# Side-chain changes in a minibinder designed against HU-beta

The target is the DNA-binding protein HU-beta from Burkholderiaceae, with the sequence: MNKQELVDAVASATGTSKAAAAEAIDAFISTVTQAVVSGDSVQFVGFGTFSTGARAARTGRNPKTGDTIQIAAAKTVKFTAGKAFKDLVNQ

The starting design is a 91-residue helical minibinder: SLIKEIIRLFKIFIKITEILKNGSLKDVLKYLKKEAKNPEMQDVLIDHKDIIVLFVAVLPKLSPKEKKKFKKELKKIVKEAKELNKKAKSQ

The predicted pose of the binder on its target:
């Protein structure tokens, strides 16, 4: 399912126009993006939470040379599913 | 159900964007006050208040002052929805 197919499905489920559904979906994506970028989280009760995760800095080895290389810390984007959503998946 | 609650949340997002095409913050708040009295929407407003605030914050048609007013007024609307929801459960 691509974005346009999601827009059509949401418009049908809500009984609204495709144009209104598309605008709302774009604003929703922007909302989640801006919140997670700023270090905030977005919780949908029962569904799940969009948040920032972290990957710690570490050292590794170049397998050809054996030289120590530095692998920088990074932020990640994380979705944590809620119990109700997990239960639906396993019905 | 979870699916129905998320569909109803998106209906709120869509209605806000539709109202703002030709209306104002006042019209959005009038709509949400009406939904606070709708039993099917009370849990949606209560559970998802925070993401509704974030959603409105990204909308370009509202000024920063209007977005701050929206947050304040939505808290009052959700408080009313909680009181009405509590009475319905006790009957």
């Amino acid at each position: 399912m691509n974005k346009q197919e999601l827009v059509d499905a949401v418009a049908s489920a809500t009984g609204t126009s495709k144009a209104a559904a598309a605008e709302a979906i774009d604003a929703f994506i922007s909302t989640v993006t801006q919140a997670v970028v700023s270090g905030d989280s977005v919780q949908f009760v029962g569904f799940g939470t969009f948040s920032t995760g972290a990957r710690a800095a570490r050292t590794g080895r170049n397998p050809k040379t054996g030289d120590t290389i530095q692998i920088a810390a990074a932020k990640t984007v994380k979705f944590t599913a809620g119990k109700a959503f997990k239960d639906l998946v396993n019905q | 159900s979870l699916i129905k609650e998320i569909i109803r949340l998106f209906k709120i997002f869509i209605k806000i964007t539709e109202i703002l095409k030709n209306g104002s913050l006042k019209d959005v708040l009038k709509y949400l006050k009406k939904e606070a009295k709708n039993p099917e929407m009370q849990d949606v407003l209560i559970d998802h208040k925070d993401i509704i605030v974030l959603f409105v914050a990204v909308l370009p048609k509202l000024s920063p002052k209007e977005k701050k007013k929206f947050k304040k007024e939505l808290k009052k609307i959700v408080k009313e929805a909680k009181e009405l929801n509590k009475k319905a459960k006790s009957q």

The site is largely nonpolar. On the target it takes in a helical surface that includes Ala24, Ala27 and Phe28, a stretch of strand and loop from Asp40 to Phe47, and a further helix bearing Ala84, Phe85 and Leu88. The binder meets it with its first and third helices.

All structures here are computed, and every statement about binding is a prediction drawn from a modelled interface, not a measurement. Each variant changes the binder alone and is compared with the baseline, the best design up to that point.

## 1. Positions 10, 21 and 47

Changing phenylalanine 10 to isoleucine, lysine 21 to glutamate and aspartate 47 to serine weakens predicted binding, so the starting design remains the baseline. There, Phe10 rests against the target's Phe28, Asp47 against its Val45, and Lys21 forms a salt bridge with its Glu23. The variant cannot be placed reliably, but losing an aromatic pairing and setting two acids side by side are both plausible costs.

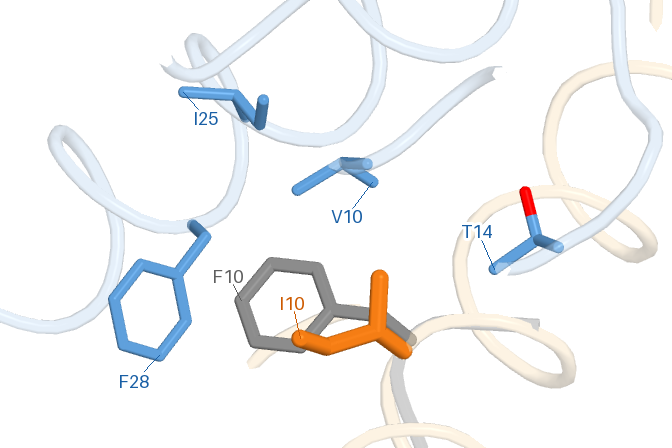
Phenylalanine 10 to isoleucine near the target's Ile25 and Phe28, with the old side chain gray, the new one orange and target residues blue. Throughout, dashed lines are the polar contacts of just the one model drawn; the text follows the consensus of the predictions, so the two can differ.

## 2. Positions 9, 10 and 13

With leucine 9 to phenylalanine, phenylalanine 10 to glutamine and phenylalanine 13 to valine, predicted binding is weaker and the baseline stands. Leu9 originally meets the target's Phe44, while Phe10 and, marginally, Phe13 meet its Phe28. The new pose is uncertain, though removing both rings may leave that nonpolar patch poorly covered.

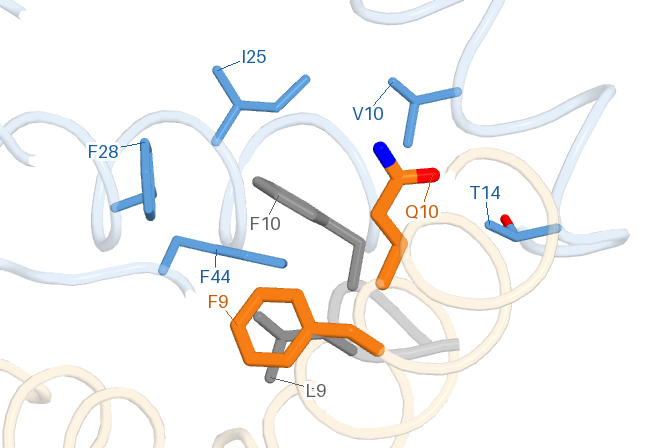
Phenylalanine 10 to glutamine and leucine 9 to phenylalanine, with the target's Phe28 and Phe44.

## 3. Positions 10, 48 and 51

Phenylalanine 10 to leucine, histidine 48 to tryptophan and isoleucine 51 to arginine together give weaker predicted binding and are dropped. In the baseline, Phe10 touches the target's Phe28, His48 its Phe44 and Val45, and Ile51 its Phe28, Val42 and Phe44. No dependable pose emerges, but a charged arginine seems ill suited to such oily surroundings.

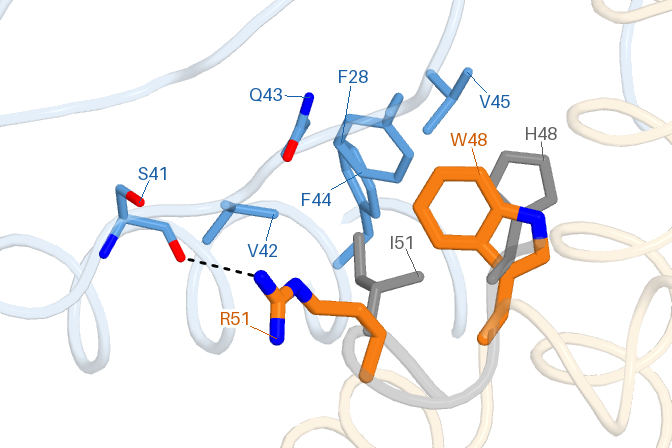
Isoleucine 51 to arginine and histidine 48 to tryptophan, with the target's Phe28 and Ser41 to Val45.

## 4. Positions 13, 21 and 47

Phenylalanine 13 to tyrosine, lysine 21 to methionine and aspartate 47 to glutamine lower the predicted binding strength, and none is kept. The changes add a hydroxyl near the target's Ala24 and Phe28, remove the charge paired with its Glu23, and lengthen the side chain beside its Val45. Without a trustworthy pose, the cause stays open.

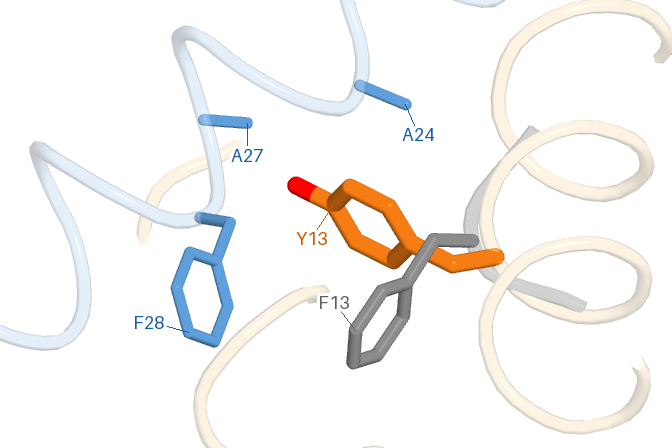
Phenylalanine 13 to tyrosine beside the target's Ala24, Ala27 and Phe28.

## 5. Positions 9, 21 and 59

For leucine 9 to phenylalanine, lysine 21 to proline and leucine 59 to phenylalanine, predicted binding is weaker, leaving the baseline in place. Larger rings replace leucines that lay against the target's Phe44 and just reached its Ala27. The placement is unresolved, but proline cannot pair with the target's Glu23 and may distort the binder's first helix.

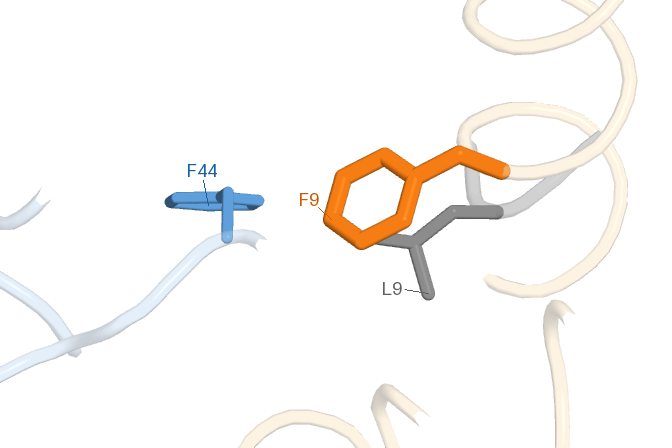
Leucine 9 to phenylalanine near the target's Phe44, with the variant laid onto the earlier design's pose.

## 6. Positions 15, 54 and 55

Changing lysine 15 to glutamate, leucine 54 to tyrosine and phenylalanine 55 to threonine yields weaker predicted binding, and the variant is set aside. Lys15 had no consistent partner and Leu54 only glancing ones, whereas Phe55 covered the target's Ala24, Ala27 and Phe28. A small polar threonine probably cannot do the same, although the model offers no reliable pose to check.

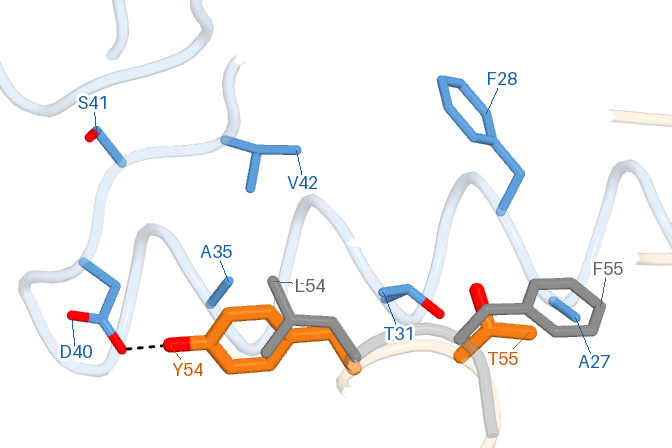
Leucine 54 to tyrosine and phenylalanine 55 to threonine, with target residues including Phe28, Thr31 and Asp40.

## 7. Positions 10, 18 and 54

Phenylalanine 10 to isoleucine, glutamate 18 to alanine and leucine 54 to methionine weaken predicted binding and are not retained. Glu18 had touched the target's Ala20. The pose is again unsettled, but every replacement of Phe10 has accompanied a decline, hinting that its ring matters beside the target's Phe28.

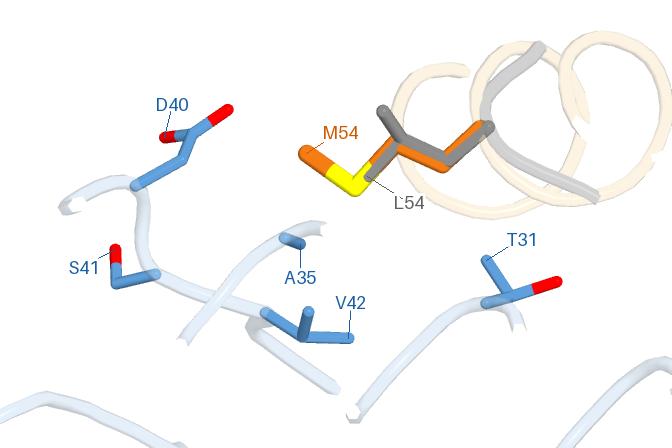
Leucine 54 to methionine near the target's Thr31, Ala35 and Asp40.

## 8. Positions 9, 18 and 54

With leucine 9 to histidine, glutamate 18 to alanine and leucine 54 to histidine, predicted binding is weaker and the starting design is still the baseline. Histidine may be too polar to take over Leu9's contact with the target's Phe44, though the variant has no credible placement to show this.

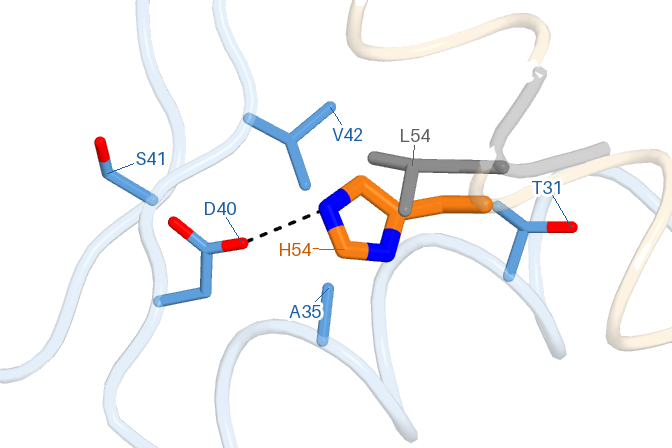
Leucine 54 to histidine near the target's Thr31, Ala35 and Asp40.

## 9. Position 2

Leucine 2 to phenylalanine makes predicted binding much stronger, and this variant becomes the baseline. Both side chains contact the target's Gly46, Phe47, Ala84, Phe85 and Leu88, so the larger ring probably fills the same aromatic pocket more completely. Elsewhere, the binder's Ile6, Lys11 and Leu59 gain contacts with the target's Phe47, Thr14 and Ala27 respectively, while the binder's Glu18 and Ile51 lose theirs with Ala20 and Phe28 of the target.

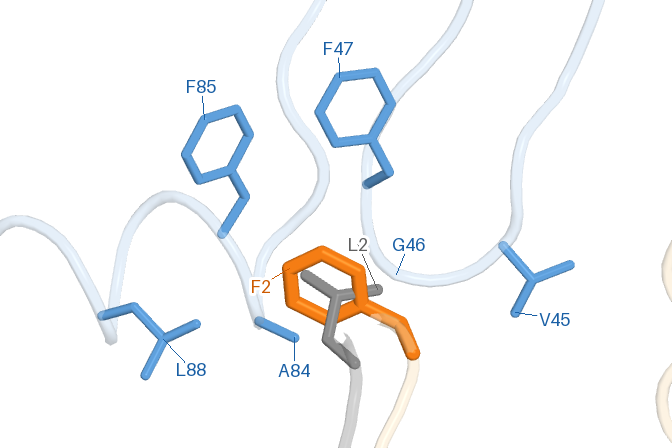
Leucine 2 to phenylalanine among the target's Phe47, Ala84, Phe85 and Leu88.

## 10. Positions 24, 25 and 54

Serine 24 to glycine, leucine 25 to alanine and leucine 54 to lysine strengthen predicted binding, and all are carried forward. Positions 24 and 25 have no stable target contact before or after. Where Leu54 merely grazed the surface, Lys54 lies along the target's Ala35 and forms a salt bridge with its Asp40. This pairing is a plausible source of the gain, though it is not tested alone.

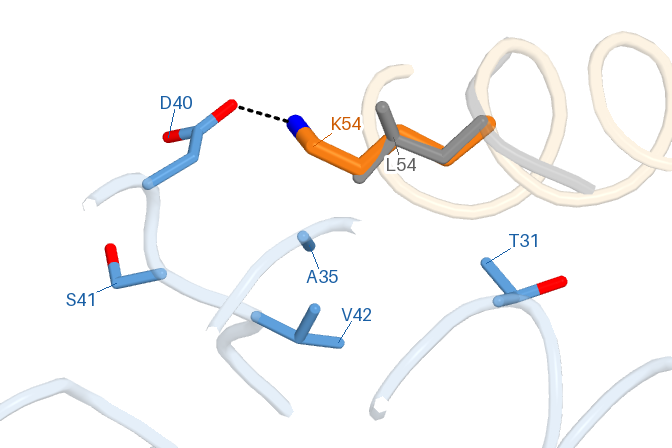
Leucine 54 to lysine beside the target's Ala35 and Asp40.

## 11. Position 6

Isoleucine 6 to methionine leaves predicted binding essentially unchanged and is not adopted. The side chain trades contact with the target's Phe47 for contact with its Phe44, apparently an even exchange of nonpolar packing.

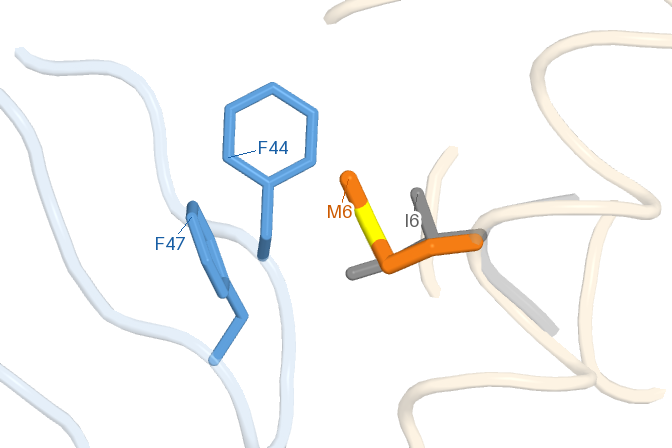
Isoleucine 6 to methionine near the target's Phe44 and Phe47.

## 12. Positions 6, 17 and 48

Combining isoleucine 6 to methionine, threonine 17 to valine and histidine 48 to glutamate gives stronger predicted binding and a new baseline. Met6 again moves to the target's Phe44. Thr17 only brushed the target's Glu23, but Val17, with a methyl in place of the hydroxyl, settles against both that residue and the target's Ala24. Glu48 sits more loosely on the target's Phe44 and Val45 than His48 did. Since Met6 alone was neutral, the gain probably involves one or both of the other changes.

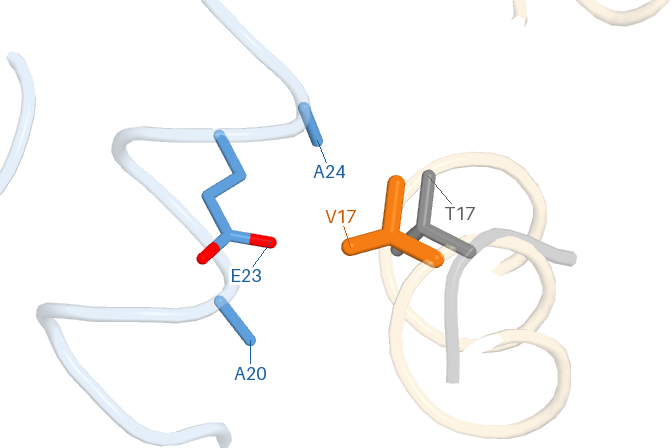
Threonine 17 to valine beside the target's Ala20, Glu23 and Ala24.

## 13. Positions 3, 48 and 58

After isoleucine 3 to methionine, glutamate 48 to aspartate and valine 58 to histidine, predicted binding is about the same, and the baseline holds. Positions 3 and 48 remain peripheral. Val58 lay on the target's Ala27, whereas His58 hydrogen-bonds to its Ser30 and reaches its Thr31 and Gln34. The binder's Val17 and Glu18 lose their contacts, which may offset that gain.

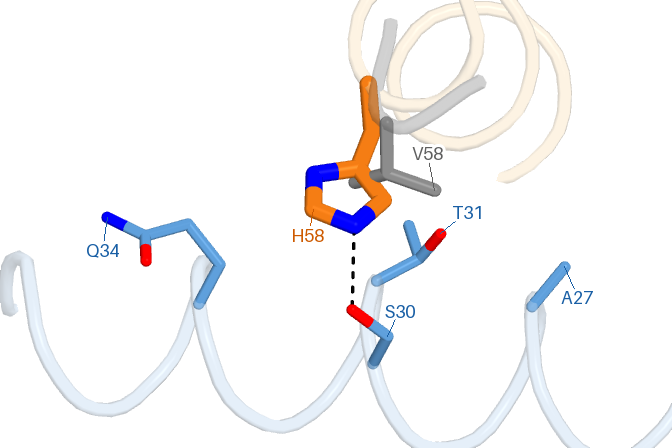
Valine 58 to histidine near the target's Ser30, Thr31 and Gln34.

## 14. Positions 6, 11 and 21

Methionine 6 to arginine, lysine 11 to arginine and lysine 21 to arginine make predicted binding much weaker and are discarded. Arg11 adds a hydrogen bond to the backbone of the target's Thr14, and Arg21 restores the lapsed salt bridge with its Glu23. Arg6, however, gives up Met6's contact with the target's Phe44. A charge in this nonpolar region likely outweighs both polar gains.

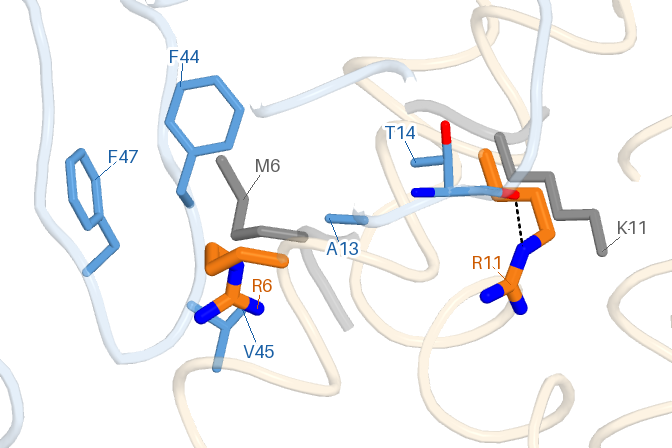
Methionine 6 to arginine and lysine 11 to arginine, with the target's Thr14, Phe44 and Phe47.

## 15. Positions 2, 9 and 54

With phenylalanine 2 to asparagine, leucine 9 to isoleucine and lysine 54 to tyrosine, predicted binding is far weaker, so the baseline is retained. The complex no longer has a reliable arrangement. Asparagine is probably too small and polar for the target's Phe47 and Phe85 pocket, and tyrosine cannot form a salt bridge with its Asp40. Position 9 also loses the leucine that lay against the target's Phe44.

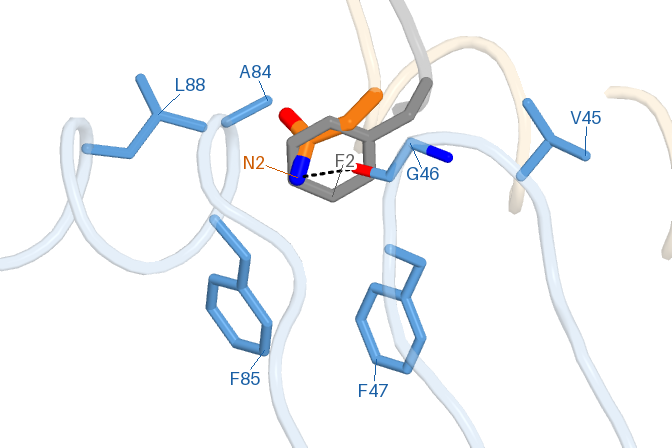
Phenylalanine 2 to asparagine among the target's Phe47, Phe85 and Leu88.

## 16. Position 60

Proline 60 to lysine produces stronger predicted binding and is carried forward. Neither residue makes lasting contact with the target, so the effect appears indirect: removing proline may let the binder's third helix sit more favorably. The binder's Phe10, Asp47 and Glu48 gain contacts with the target's Ile25, Val45 and Phe44 respectively, although contacts with its Ala20 and Ala24 are lost.

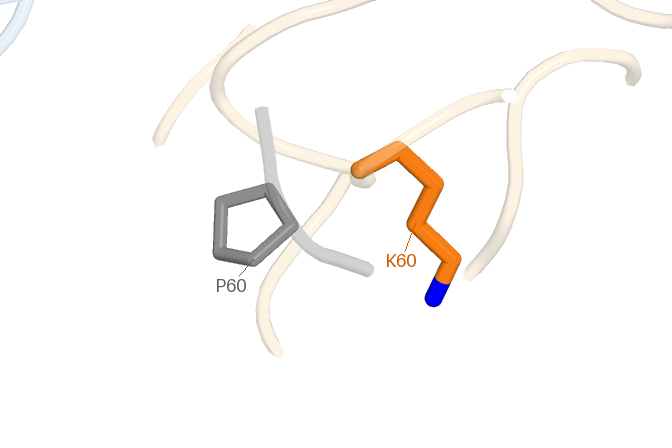
Proline 60 to lysine, with the old binder laid onto the new pose and no target residue close enough to draw.

## 17. Positions 3, 47 and 59

Isoleucine 3 to leucine, aspartate 47 to proline and leucine 59 to arginine weaken predicted binding and are left out. Position 3 loses its faint contact with the target's Leu88, and Arg59 only skims the target's Ala27, where Leu59 rested. Pro47 keeps the contact with the target's Val45 but may strain the helix. Any of these could contribute.

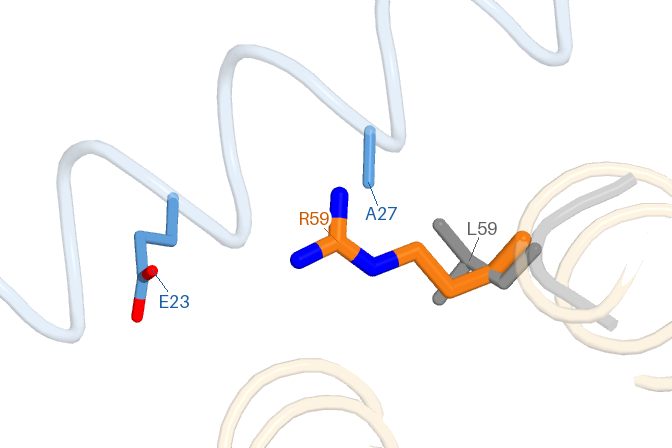
Leucine 59 to arginine near the target's Glu23 and Ala27.

## 18. Positions 7, 51 and 54

For isoleucine 7 to lysine, isoleucine 51 to threonine and lysine 54 to phenylalanine, predicted binding is much weaker and the baseline stays. Lys7 still meets the target's Ala13. Thr51 hydrogen-bonds to the backbone of the target's Gln43 but loses its Val42, and Phe54 gains the target's Thr31 while forfeiting the salt bridge to its Asp40. The binder's Phe55 also leaves the target's Phe28. The new contacts seem a poor exchange for the lost packing and charge pairing.

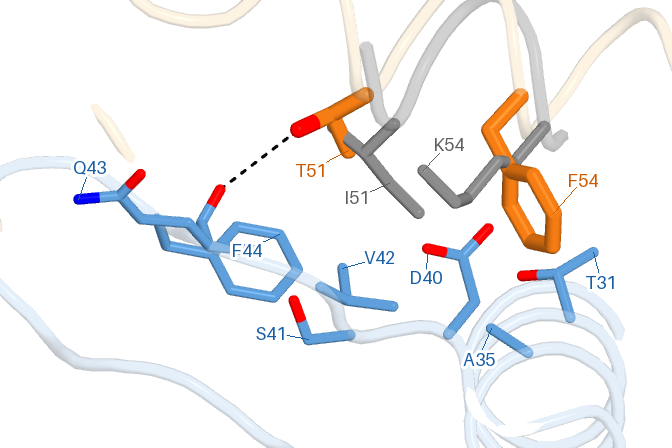
Lysine 54 to phenylalanine and isoleucine 51 to threonine, with the target's Thr31, Ala35 and Asp40 to Phe44.

## 19. Positions 6, 48 and 54

Methionine 6 to leucine, glutamate 48 to glutamine and lysine 54 to isoleucine give weaker predicted binding and are not kept. Leu6 reaches both Phe44 and Phe47 of the target, and Gln48 preserves the hydrogen bond to the backbone of its Val45, though it slips off its Phe44. Ile54 makes only light contacts and cannot pair with the target's Asp40, a likely contributor to the decline.

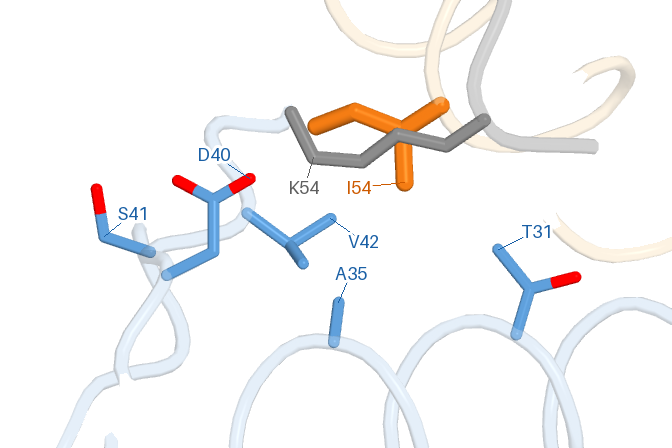
Lysine 54 to isoleucine near the target's Ala35 and Asp40.

## The final design and the target's preferences

The best design overall is variant 16: SFIKEMIRLFKIFIKIVEILKNGGAKDVLKYLKKEAKNPEMQDVLIDEKDIIVKFVAVLKKLSPKEKKKFKKELKKIVKEAKELNKKAKSQ

It carries Phe2, Met6, Val17, Gly24, Ala25, Glu48, Lys54 and Lys60. Its interface is modelled with confidence, and its predicted binding is much stronger than that of the starting design.

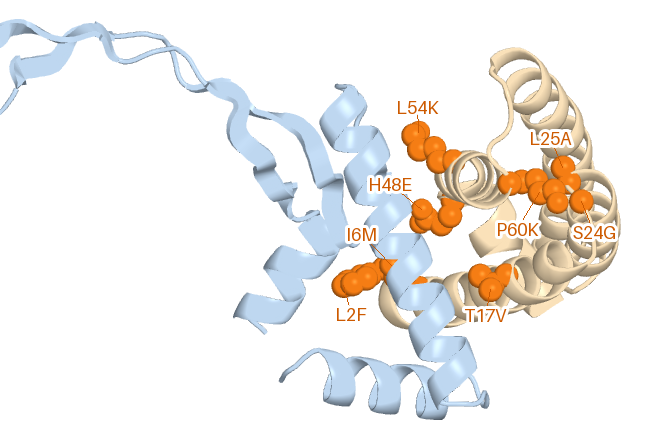
The final complex, with the target pale blue, the binder pale orange and side chains that differ from the start as orange spheres.

The predictions favor a nonpolar core with complementary charges at its edge. The clearest preference is for phenylalanine at binder position 2, in the target pocket lined by Phe47, Phe85 and Leu88. Nonpolar side chains at binder positions 6, 9 and 51 cover the target's Phe44, and aromatic rings at 10, 13 and 55 surround its Phe28. The binder's Ile14, never varied, lies across the target's Ala20, Ala21 and Ala24, with the binder's Val17 alongside.

At the edge, the models favor lysine at binder position 54 opposite the target's Asp40, and retain a positive charge at 21 opposite its Glu23. They also prefer lysine to proline at binder position 60, away from direct contact.

The predictions argue against polar or charged residues at binder positions 2, 6 and 51, against removing the rings at 10 and 55, and against giving up core packing for an extra hydrogen bond. Most of these preferences are inferred from combined changes; only the gains at positions 2 and 60 are shown in isolation.